Client: The target is a DUF3617 family protein from Alphaproteobacteria. What is its site like?

Consultant: It is mostly beta strands, bordered by loops and a little helix, with both hydrophobic and polar side chains. Every structure and binding outcome here is a computer prediction, not a measurement.

Client: Here is the target: MIAKNFALGAARLAVLALAVAGAPCPAAADGLQPGYWKITSTPEVNGAPAPPQEKMRCMSPAETADLGQTFSPQANTINATCERVEHALTPDSLTWRLACTGQVTMEVAGAFKFETPQRYVAEVRTQMTIVGQTVSSRVTIEGERVGECP

And the starting minibinder, our first baseline: NSTLFEIITFIALIMQLKILNQMFKDPFSIEIEDKEKGTKIKIEVDGDNVKIFFKKDGKSKEYDFDINDYDKLIEVLEEISELKK

Co-folded model of the target and the binder:
């Protein structure tokens, strides 16, 4: 088995790892890989779809190391009184919910599925009630790693 | 009723774009086209800045305002709703 001879090479790596020890925490297990990502967002307002929009994003190792922060909004991001009423991160998913009050009643919920280190899907839903009328919007998001950042 | 519903719908859209802008640390936009009425609307959120590009029958208008200026937000959305008919 070639692995036995590789173990002797690993002894040198073990010495280097002790010198670099504490080191490398490559991506969170089964997380997202850093790199150049294509993000396709497809909005839908009250059931009426709009054309998808594409954008490119260079994701850093720091951003992929903390998916719960990277894909979560901060409370009060829109100068409204918002509270995060749900935030749940697992190895392959993230869900969160904001409840906002003030001149409008609004709830925003996100759901992410980290399908592979090179692909995620997500849905962000907004529901708003003003003067007894309720409207909703939804954005479906697809992220796919296409390579190294330029 | 339909004007109010439309304004509320645009508010929800703008707020959703703001959430996406914050999460992805990048401007987010949406483009909405109504081919029957010949209207095209693009809304872009970048930080606290909202830009709206309205086009109908070859004529265009642009709006640029702060998302936290609620009086201006409503004024702009009322004008757009009127222009759409």
């Amino acid at each position: 088995m070639i692995a036995k001879n590789f173990a002797l090479g690993a002894a040198r790596l073990a010495v280097l790892a002790l010198a670099v020890a504490g080191a490398p925490c490559p991506a969170a297990a089964d997380g997202l890989q850093p790199g150049y990502w294509k993000i396709t967002s497809t909005p839908e307002v009250n059931g009426a779809p709009a054309p998808p929009q594409e954008k490119m994003r260079c994701m850093s190792p720091a951003e992929t190391a903390d998916l719960g922060q990277t894909f979560s909004p901060q409370a009060n991001t829109i100068n409204a009184t918002c509270e995060r009423v749900e935030h749940a991160l697992t190895p392959d998913s993230l869900t969160w919910r904001l409840a906002c009050t003030g001149q409008v009643t609004m709830e925003v919920a996100g759901a992410f599925k980290f399908e592979t280190p090179q692909r995620y899907v997500a849905e962000v839903r907004t529901q708003m009630t003003i003067v007894g009328q309720t409207v909703s919007s939804r954005v479906t998001i697809e992220g796919e790693r296409v390579g190294e950042c330029p | 009723n339909s004007t109010l519903f439309e304004i509320i719908t645009f508010i929800a859209l703008i707020m959703q774009l703001k959430i996406l802008n914050q999460m992805f640390k990048d401007p987010f936009s949406i483009e909405i086209e109504d081919k029957e009425k010949g209207t095209k609307i693009k809304i872009e959120v970048d930080g606290d800045n909202v830009k709206i590009f309205f086009k109908k029958d070859g004529k265009s208008k642009e709006y640029d305002f702060d998302i936290n200026d609620y009086d201006k937000l409503i004024e702009v959305l009322e004008e757009i709703s009127e222009l759409k008919k």

The first candidate mutates the binder's first helix with F5H and F24L. F5 touches target V135, and F24 meets target I39, R57, F71 and I141.

Consultant: It is expected to be a weaker binder. H5 only grazes the target, and L24 loses target I141. Reduced hydrophobic contact at either position could be responsible.

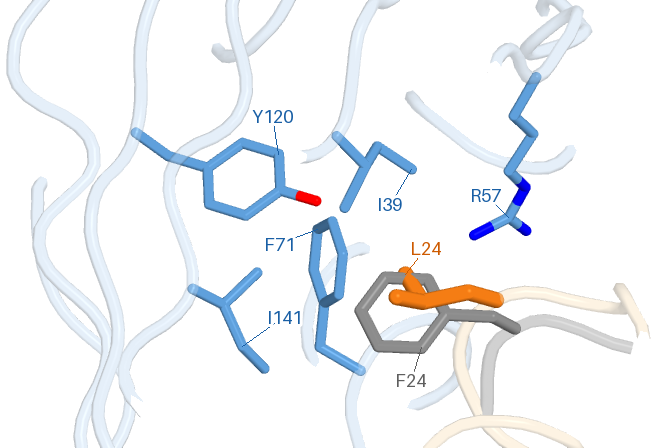
Binder F24L near target I39, F71 and I141, with the old side chain gray, the new one orange and target residues blue. The close-ups each come from a single predicted structure, whose polar contacts are dashed; the text counts only contacts that most of the models share.

Client: What about I19A, M23F and Y70V? I19 touches target P73 and V108; M23, target F71, P73, W96 and F112; and Y70, on the second helix, target Q103.

Consultant: Expect a much weaker binder. No reliable pose emerges, so the contacts cannot say why.

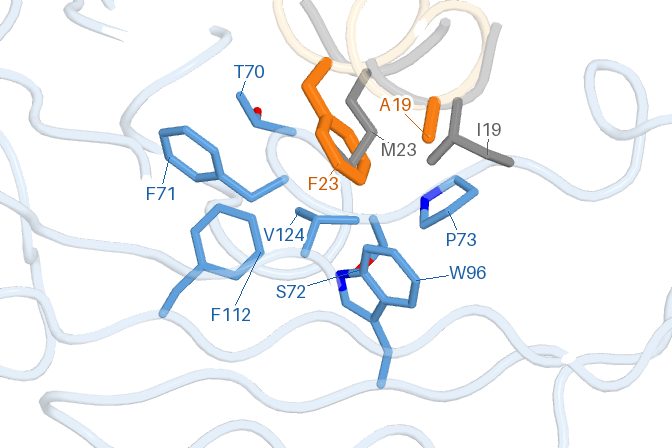
Binder M23F and I19A near target F71, P73 and W96.

Client: And F24M alone, replacing the ring beside target I39, F71 and I141?

Consultant: Predicted binding weakens. Like leucine, methionine keeps I39 and F71 but loses I141, suggesting that the ring fills this hydrophobic pocket better.

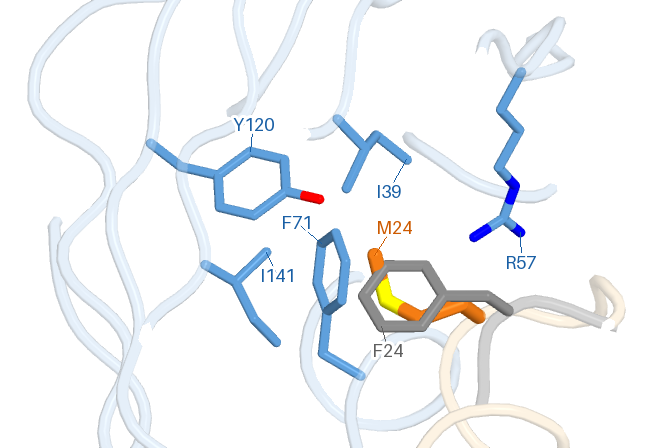
Binder F24M near target I39, F71 and I141.

Client: What does M23F do by itself, where methionine meets target F71 and W96?

Consultant: It is expected to make a much weaker binder, with no dependable pose. A rigid ring may be too bulky among those aromatics.

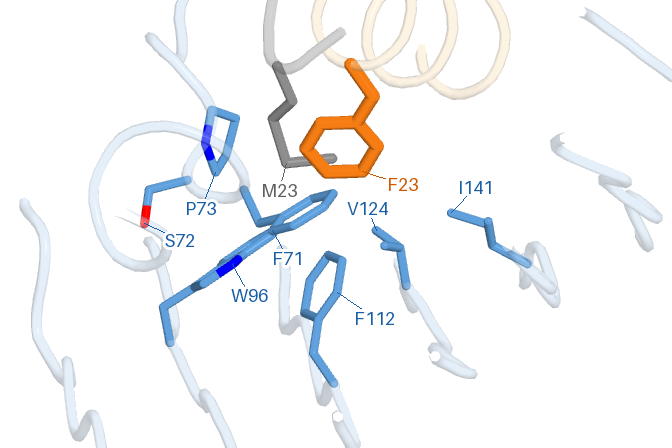
Binder M23F near target F71, W96 and F112.

Client: Next are Q16G, I19L and E31D. Q16 hydrogen-bonds to target S137 and the V124 backbone, I19 touches target P73 and V108, and strand residue E31 skims target A50, P51 and Q53.

Consultant: Much weaker binding is predicted, again without a trustworthy pose. Glycine removes the side-chain bonds and can destabilize helices, but its effect is not isolated.

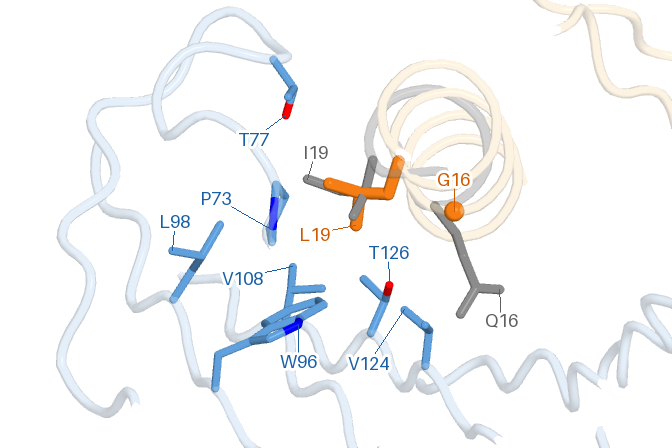
Binder I19L and Q16G near target P73, V108 and V124.

Client: How about I8V, M15I and L20D? On the target, I8 touches I130 and V135, M15 touches I78 and M106, and L20 touches V139.

Consultant: This is expected to be a weaker binder. V8 and I15 keep those partners, while D20 hardly reaches V139. A charge in hydrophobic surroundings is the likeliest cost.

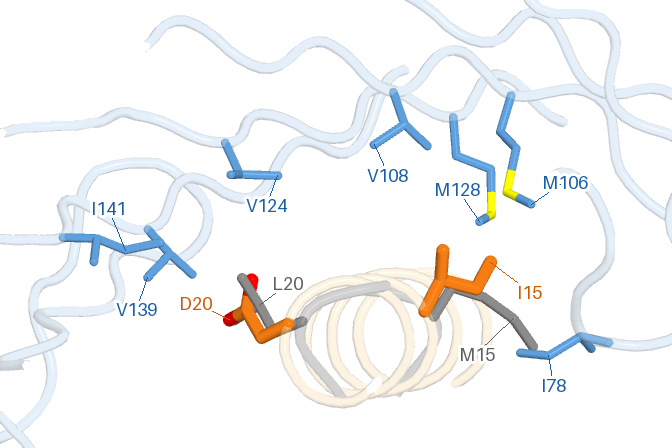
Binder M15I and L20D near target I78, M106 and V139.

Client: And I30V with Y70F? Strand residue I30 rests against target P43 and A50, and Y70 against target Q103.

Consultant: The pair is expected to give a much stronger binder and becomes the baseline. V30 keeps P43 and F70 keeps Q103. These contacts do not explain the gain, and neither mutation can be credited alone.

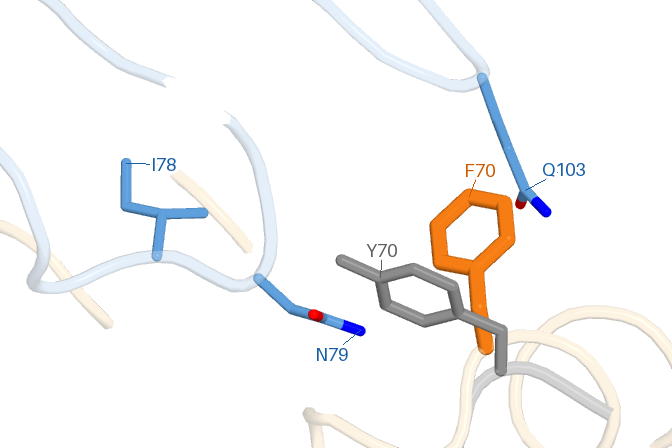
Binder Y70F near target I78, N79 and Q103.

Client: From there, what about M15F and I67V? M15 meets target I78 and M106, and loop residue I67 brushes target N79.

Consultant: Predicted binding is about the same, so the baseline stays. F15 adds target V104 and M128, while V67 has no lasting contact. Position 15 seems to have room for a ring.

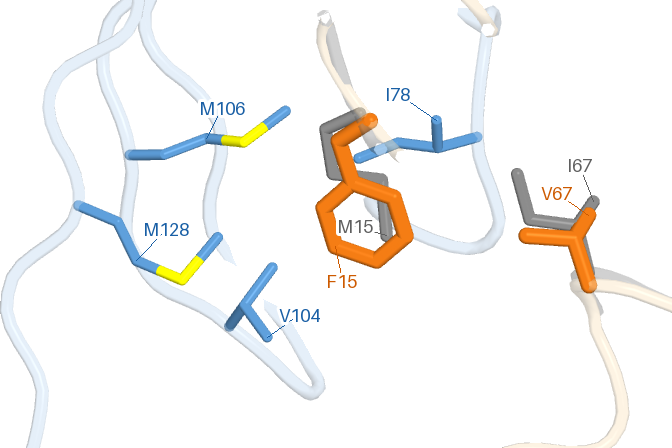
Binder M15F and I67V near target I78, V104 and M106.

Client: Then L20F and E31D? L20 touches target V139 and I141, and E31 skims target A50 and P51.

Consultant: A much weaker binder is expected. F20 adds target V124 and D31 stays peripheral, but binder Q16, M23 and V30 each lose contact. The ring may wedge the surfaces apart.

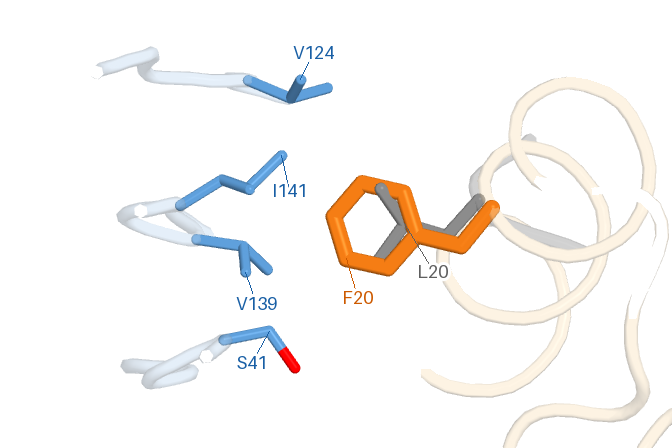
Binder L20F near target V124, V139 and I141.

Client: What of M23I? Methionine here touches target F71, S72, P73 and W96, and its backbone bonds to target R57.

Consultant: It is expected to be a stronger binder and is carried forward. I23 retains F71, P73 and W96 and gains no partners. Its compact shape may fit better than flexible methionine or bulky phenylalanine.

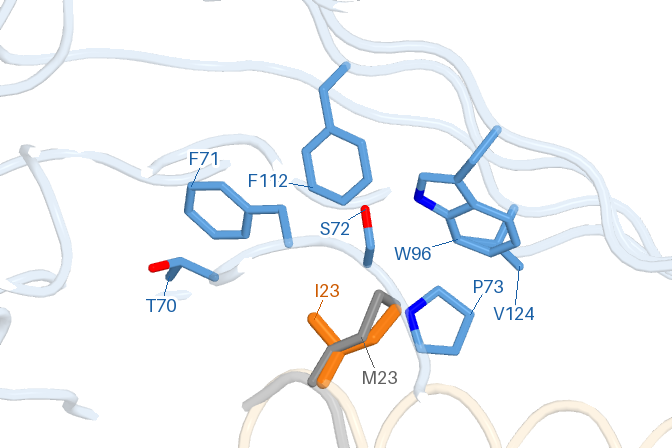
Binder M23I near target F71, P73 and W96.

Client: And A12L, where alanine just reaches target T126, M128, V135 and S137?

Consultant: Expected binding hardly changes, and the baseline stands. Leucine settles against those residues plus target Q127 and S136. Losses elsewhere, including binder D26's salt bridge to target K55, may offset that.

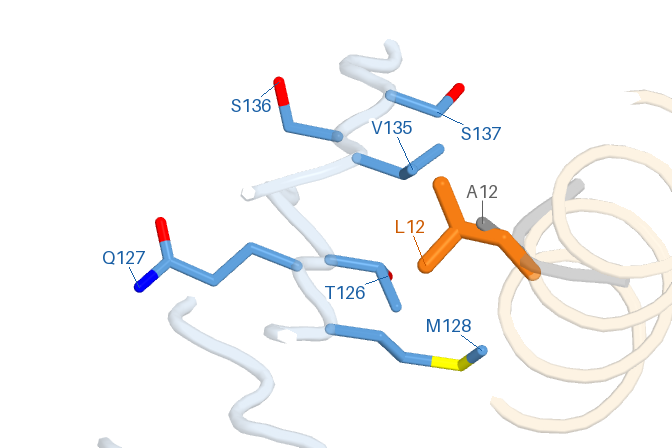
Binder A12L near target T126, M128 and V135.

Client: What about L13A, where leucine lies against target V45?

Consultant: A comparable binder is predicted, and it is not kept. Alanine still reaches V45, so a long side chain seems unnecessary.

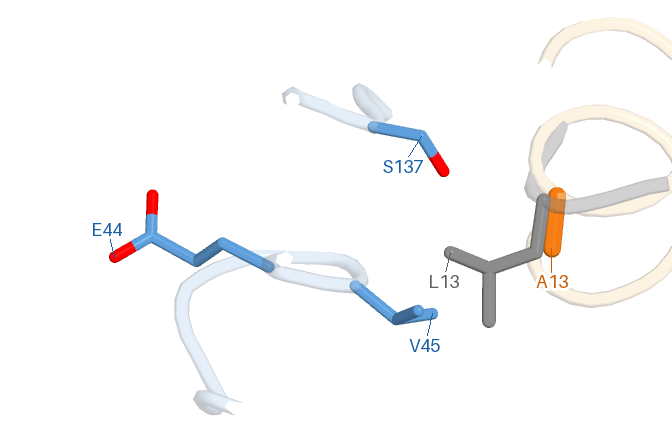
Binder L13A near target E44 and V45.

Client: Now L4Y, M15R and Q16F. L4 grazes target Q133, M15 touches target M106, and Q16 hydrogen-bonds to target V124, T126 and S137.

Consultant: This candidate is expected to be a much weaker binder. Y4 has no stable partner, R15 keeps M106, and F16 lies on the strands without those bonds. Losing them, or placing a charge near hydrophobic residues, could explain it.

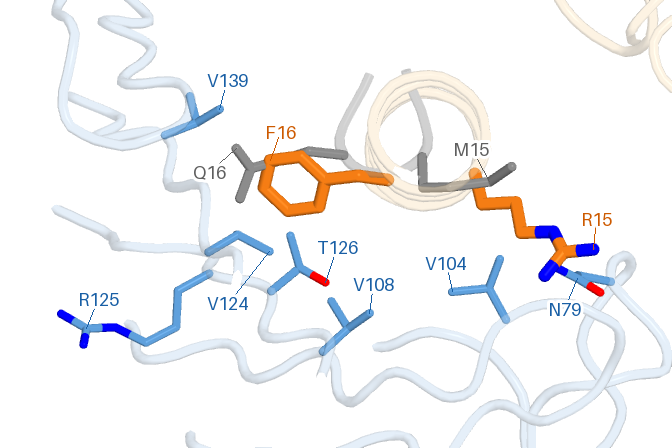
Binder Q16F and M15R near target V104, V124 and T126.

Client: How do F5M, L13V and F70I fare? On the target, F5 touches V135, L13 touches V45, and F70 touches Q103 and V104.

Consultant: Predicted binding stays roughly level, so the baseline holds. M5 shifts to target Q133, V13 keeps V45, and I70 moves to target N79. These positions appear tolerant of other hydrophobic residues.

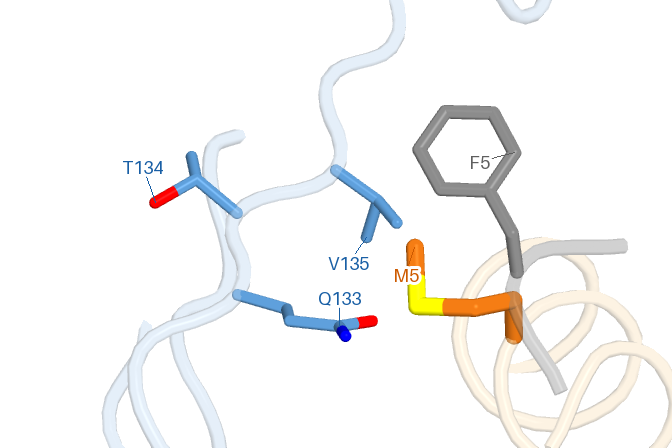
Binder F5M near target Q133 and V135.

Client: And I19V, L20G and N68D? I19 meets target P73, I78 and V108, L20 meets target V124 and V139, and loop residue N68 brushes target N79.

Consultant: The prediction is a much weaker binder. D68 engages N79, but V19 loses I78 and G20 has no consistent contact. Shrinking the helix's hydrophobic face probably leaves gaps.

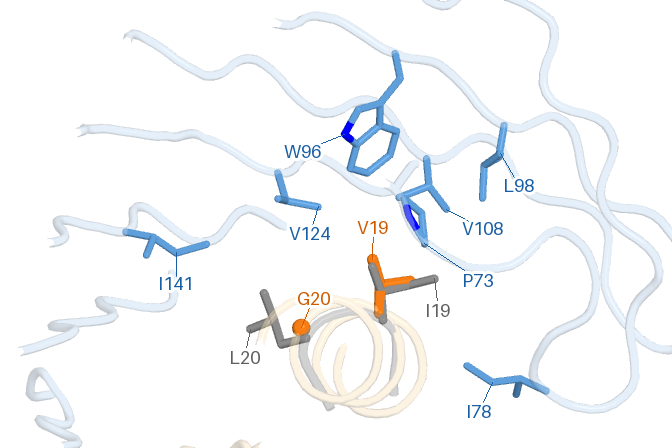
Binder I19V and L20G near target P73, I78 and V124.

Client: What about A12L, D26I and S81A together? A12 skims the target strands around M128, loop residue D26 forms a salt bridge with target K55, and S81 has no regular partner.

Consultant: That is expected to be a stronger binder, and all three enter the baseline. L12 lies against the strands, I26 touches target I39, K55 and R57, and A81 stays unengaged. Isoleucine may suit the hydrocarbon stems of K55 and R57. Since A12L alone changes little, the gain presumably needs D26I, S81A or the combination.

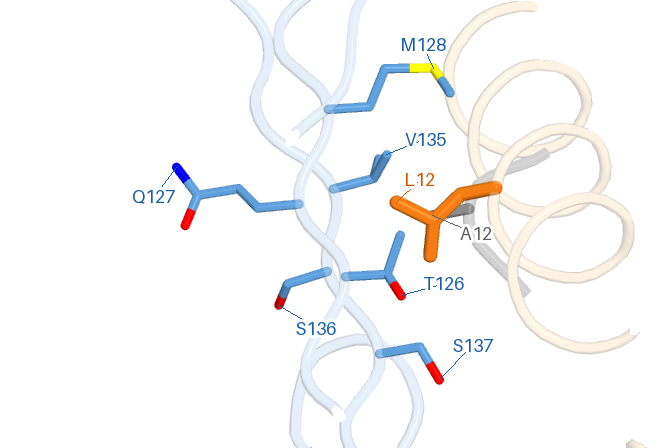
Binder A12L near target T126, M128 and S137.

Client: And I67L, where isoleucine now touches target I78?

Consultant: No real change in binding is expected, and I67 stays. Leucine only brushes target I78 and N79, suggesting that this contact matters little.

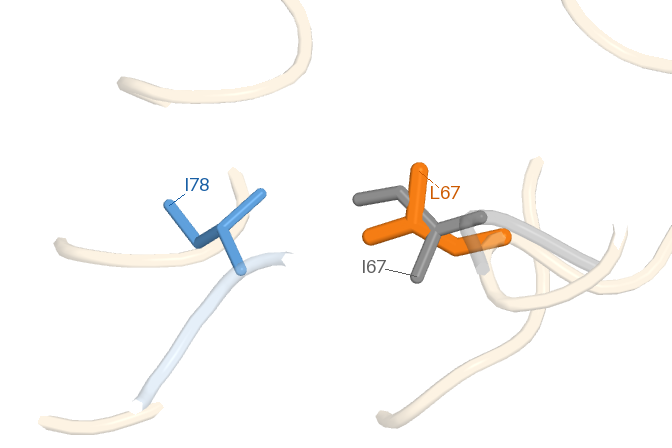
Binder I67L near target I78.

Client: What happens with V30A, where valine rests on target P43?

Consultant: Expect a weaker binder. Alanine loses P43 and only grazes target Q53, so it is probably too short.

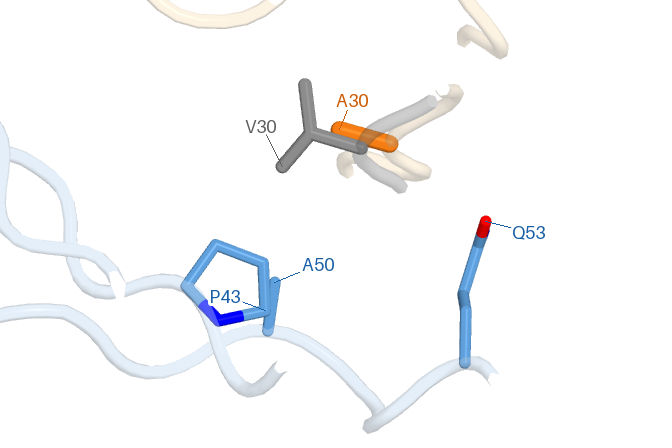
Binder V30A near target P43, A50 and Q53.

Client: And L4N with S29E? L4 has no persistent contact, and strand residue S29 hydrogen-bonds to target Q53.

Consultant: Modelled binding is similar, so neither is kept. N4 stays unengaged, and E29 touches Q53 without the bond, which seems dispensable.

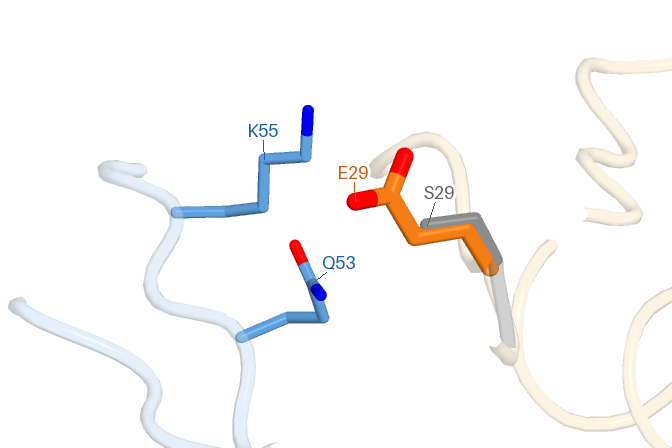
Binder S29E near target Q53 and K55.

Client: Which design comes out best overall?

Consultant: The one carrying A12L, M23I, D26I, I30V, Y70F and S81A: NSTLFEIITFILLIMQLKILNQIFKIPFSVEIEDKEKGTKIKIEVDGDNVKIFFKKDGKSKEYDFDINDFDKLIEVLEEIAELKK

It is expected to be a much stronger binder than the start, and its interface is confidently predicted.

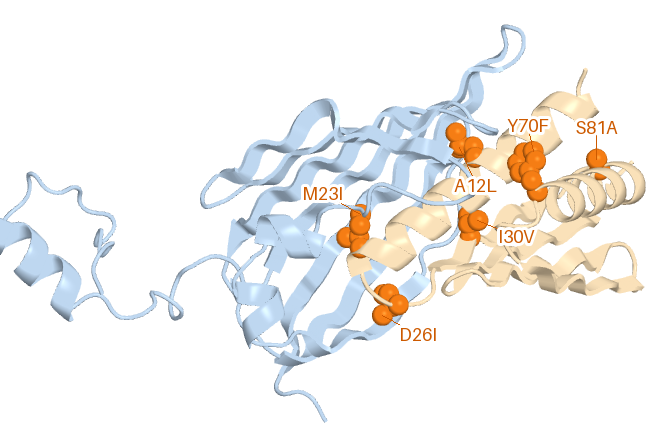
The final complex, with the target pale blue, the binder pale orange and mutated side chains as orange spheres.

Client: So what does this target want from a binder?

Consultant: The predictions favor a closely fitted hydrophobic helix face around a polar anchor, Q16, which hydrogen-bonds to target V124, T126 and S137. Beside it, they favor medium aliphatic side chains: I19 on target V108, L20 on target V124 and V139, and I23 against target F71 and W96. Position 24 does best with phenylalanine, which reaches target I141.

Beyond that helix, they favor V30 on target P43 together with F70, and I26 in the company of L12 and A81. Binder positions 5, 13, 15 and 67 appear to accept some other hydrophobic residues.

They argue against phenylalanine at 23, leucine or methionine at 24, and alanine at 30. Combined mutations also suggest avoiding the loss of Q16's bonds, and aspartate, glycine or a ring at 20. Fit seems to matter more than added contact.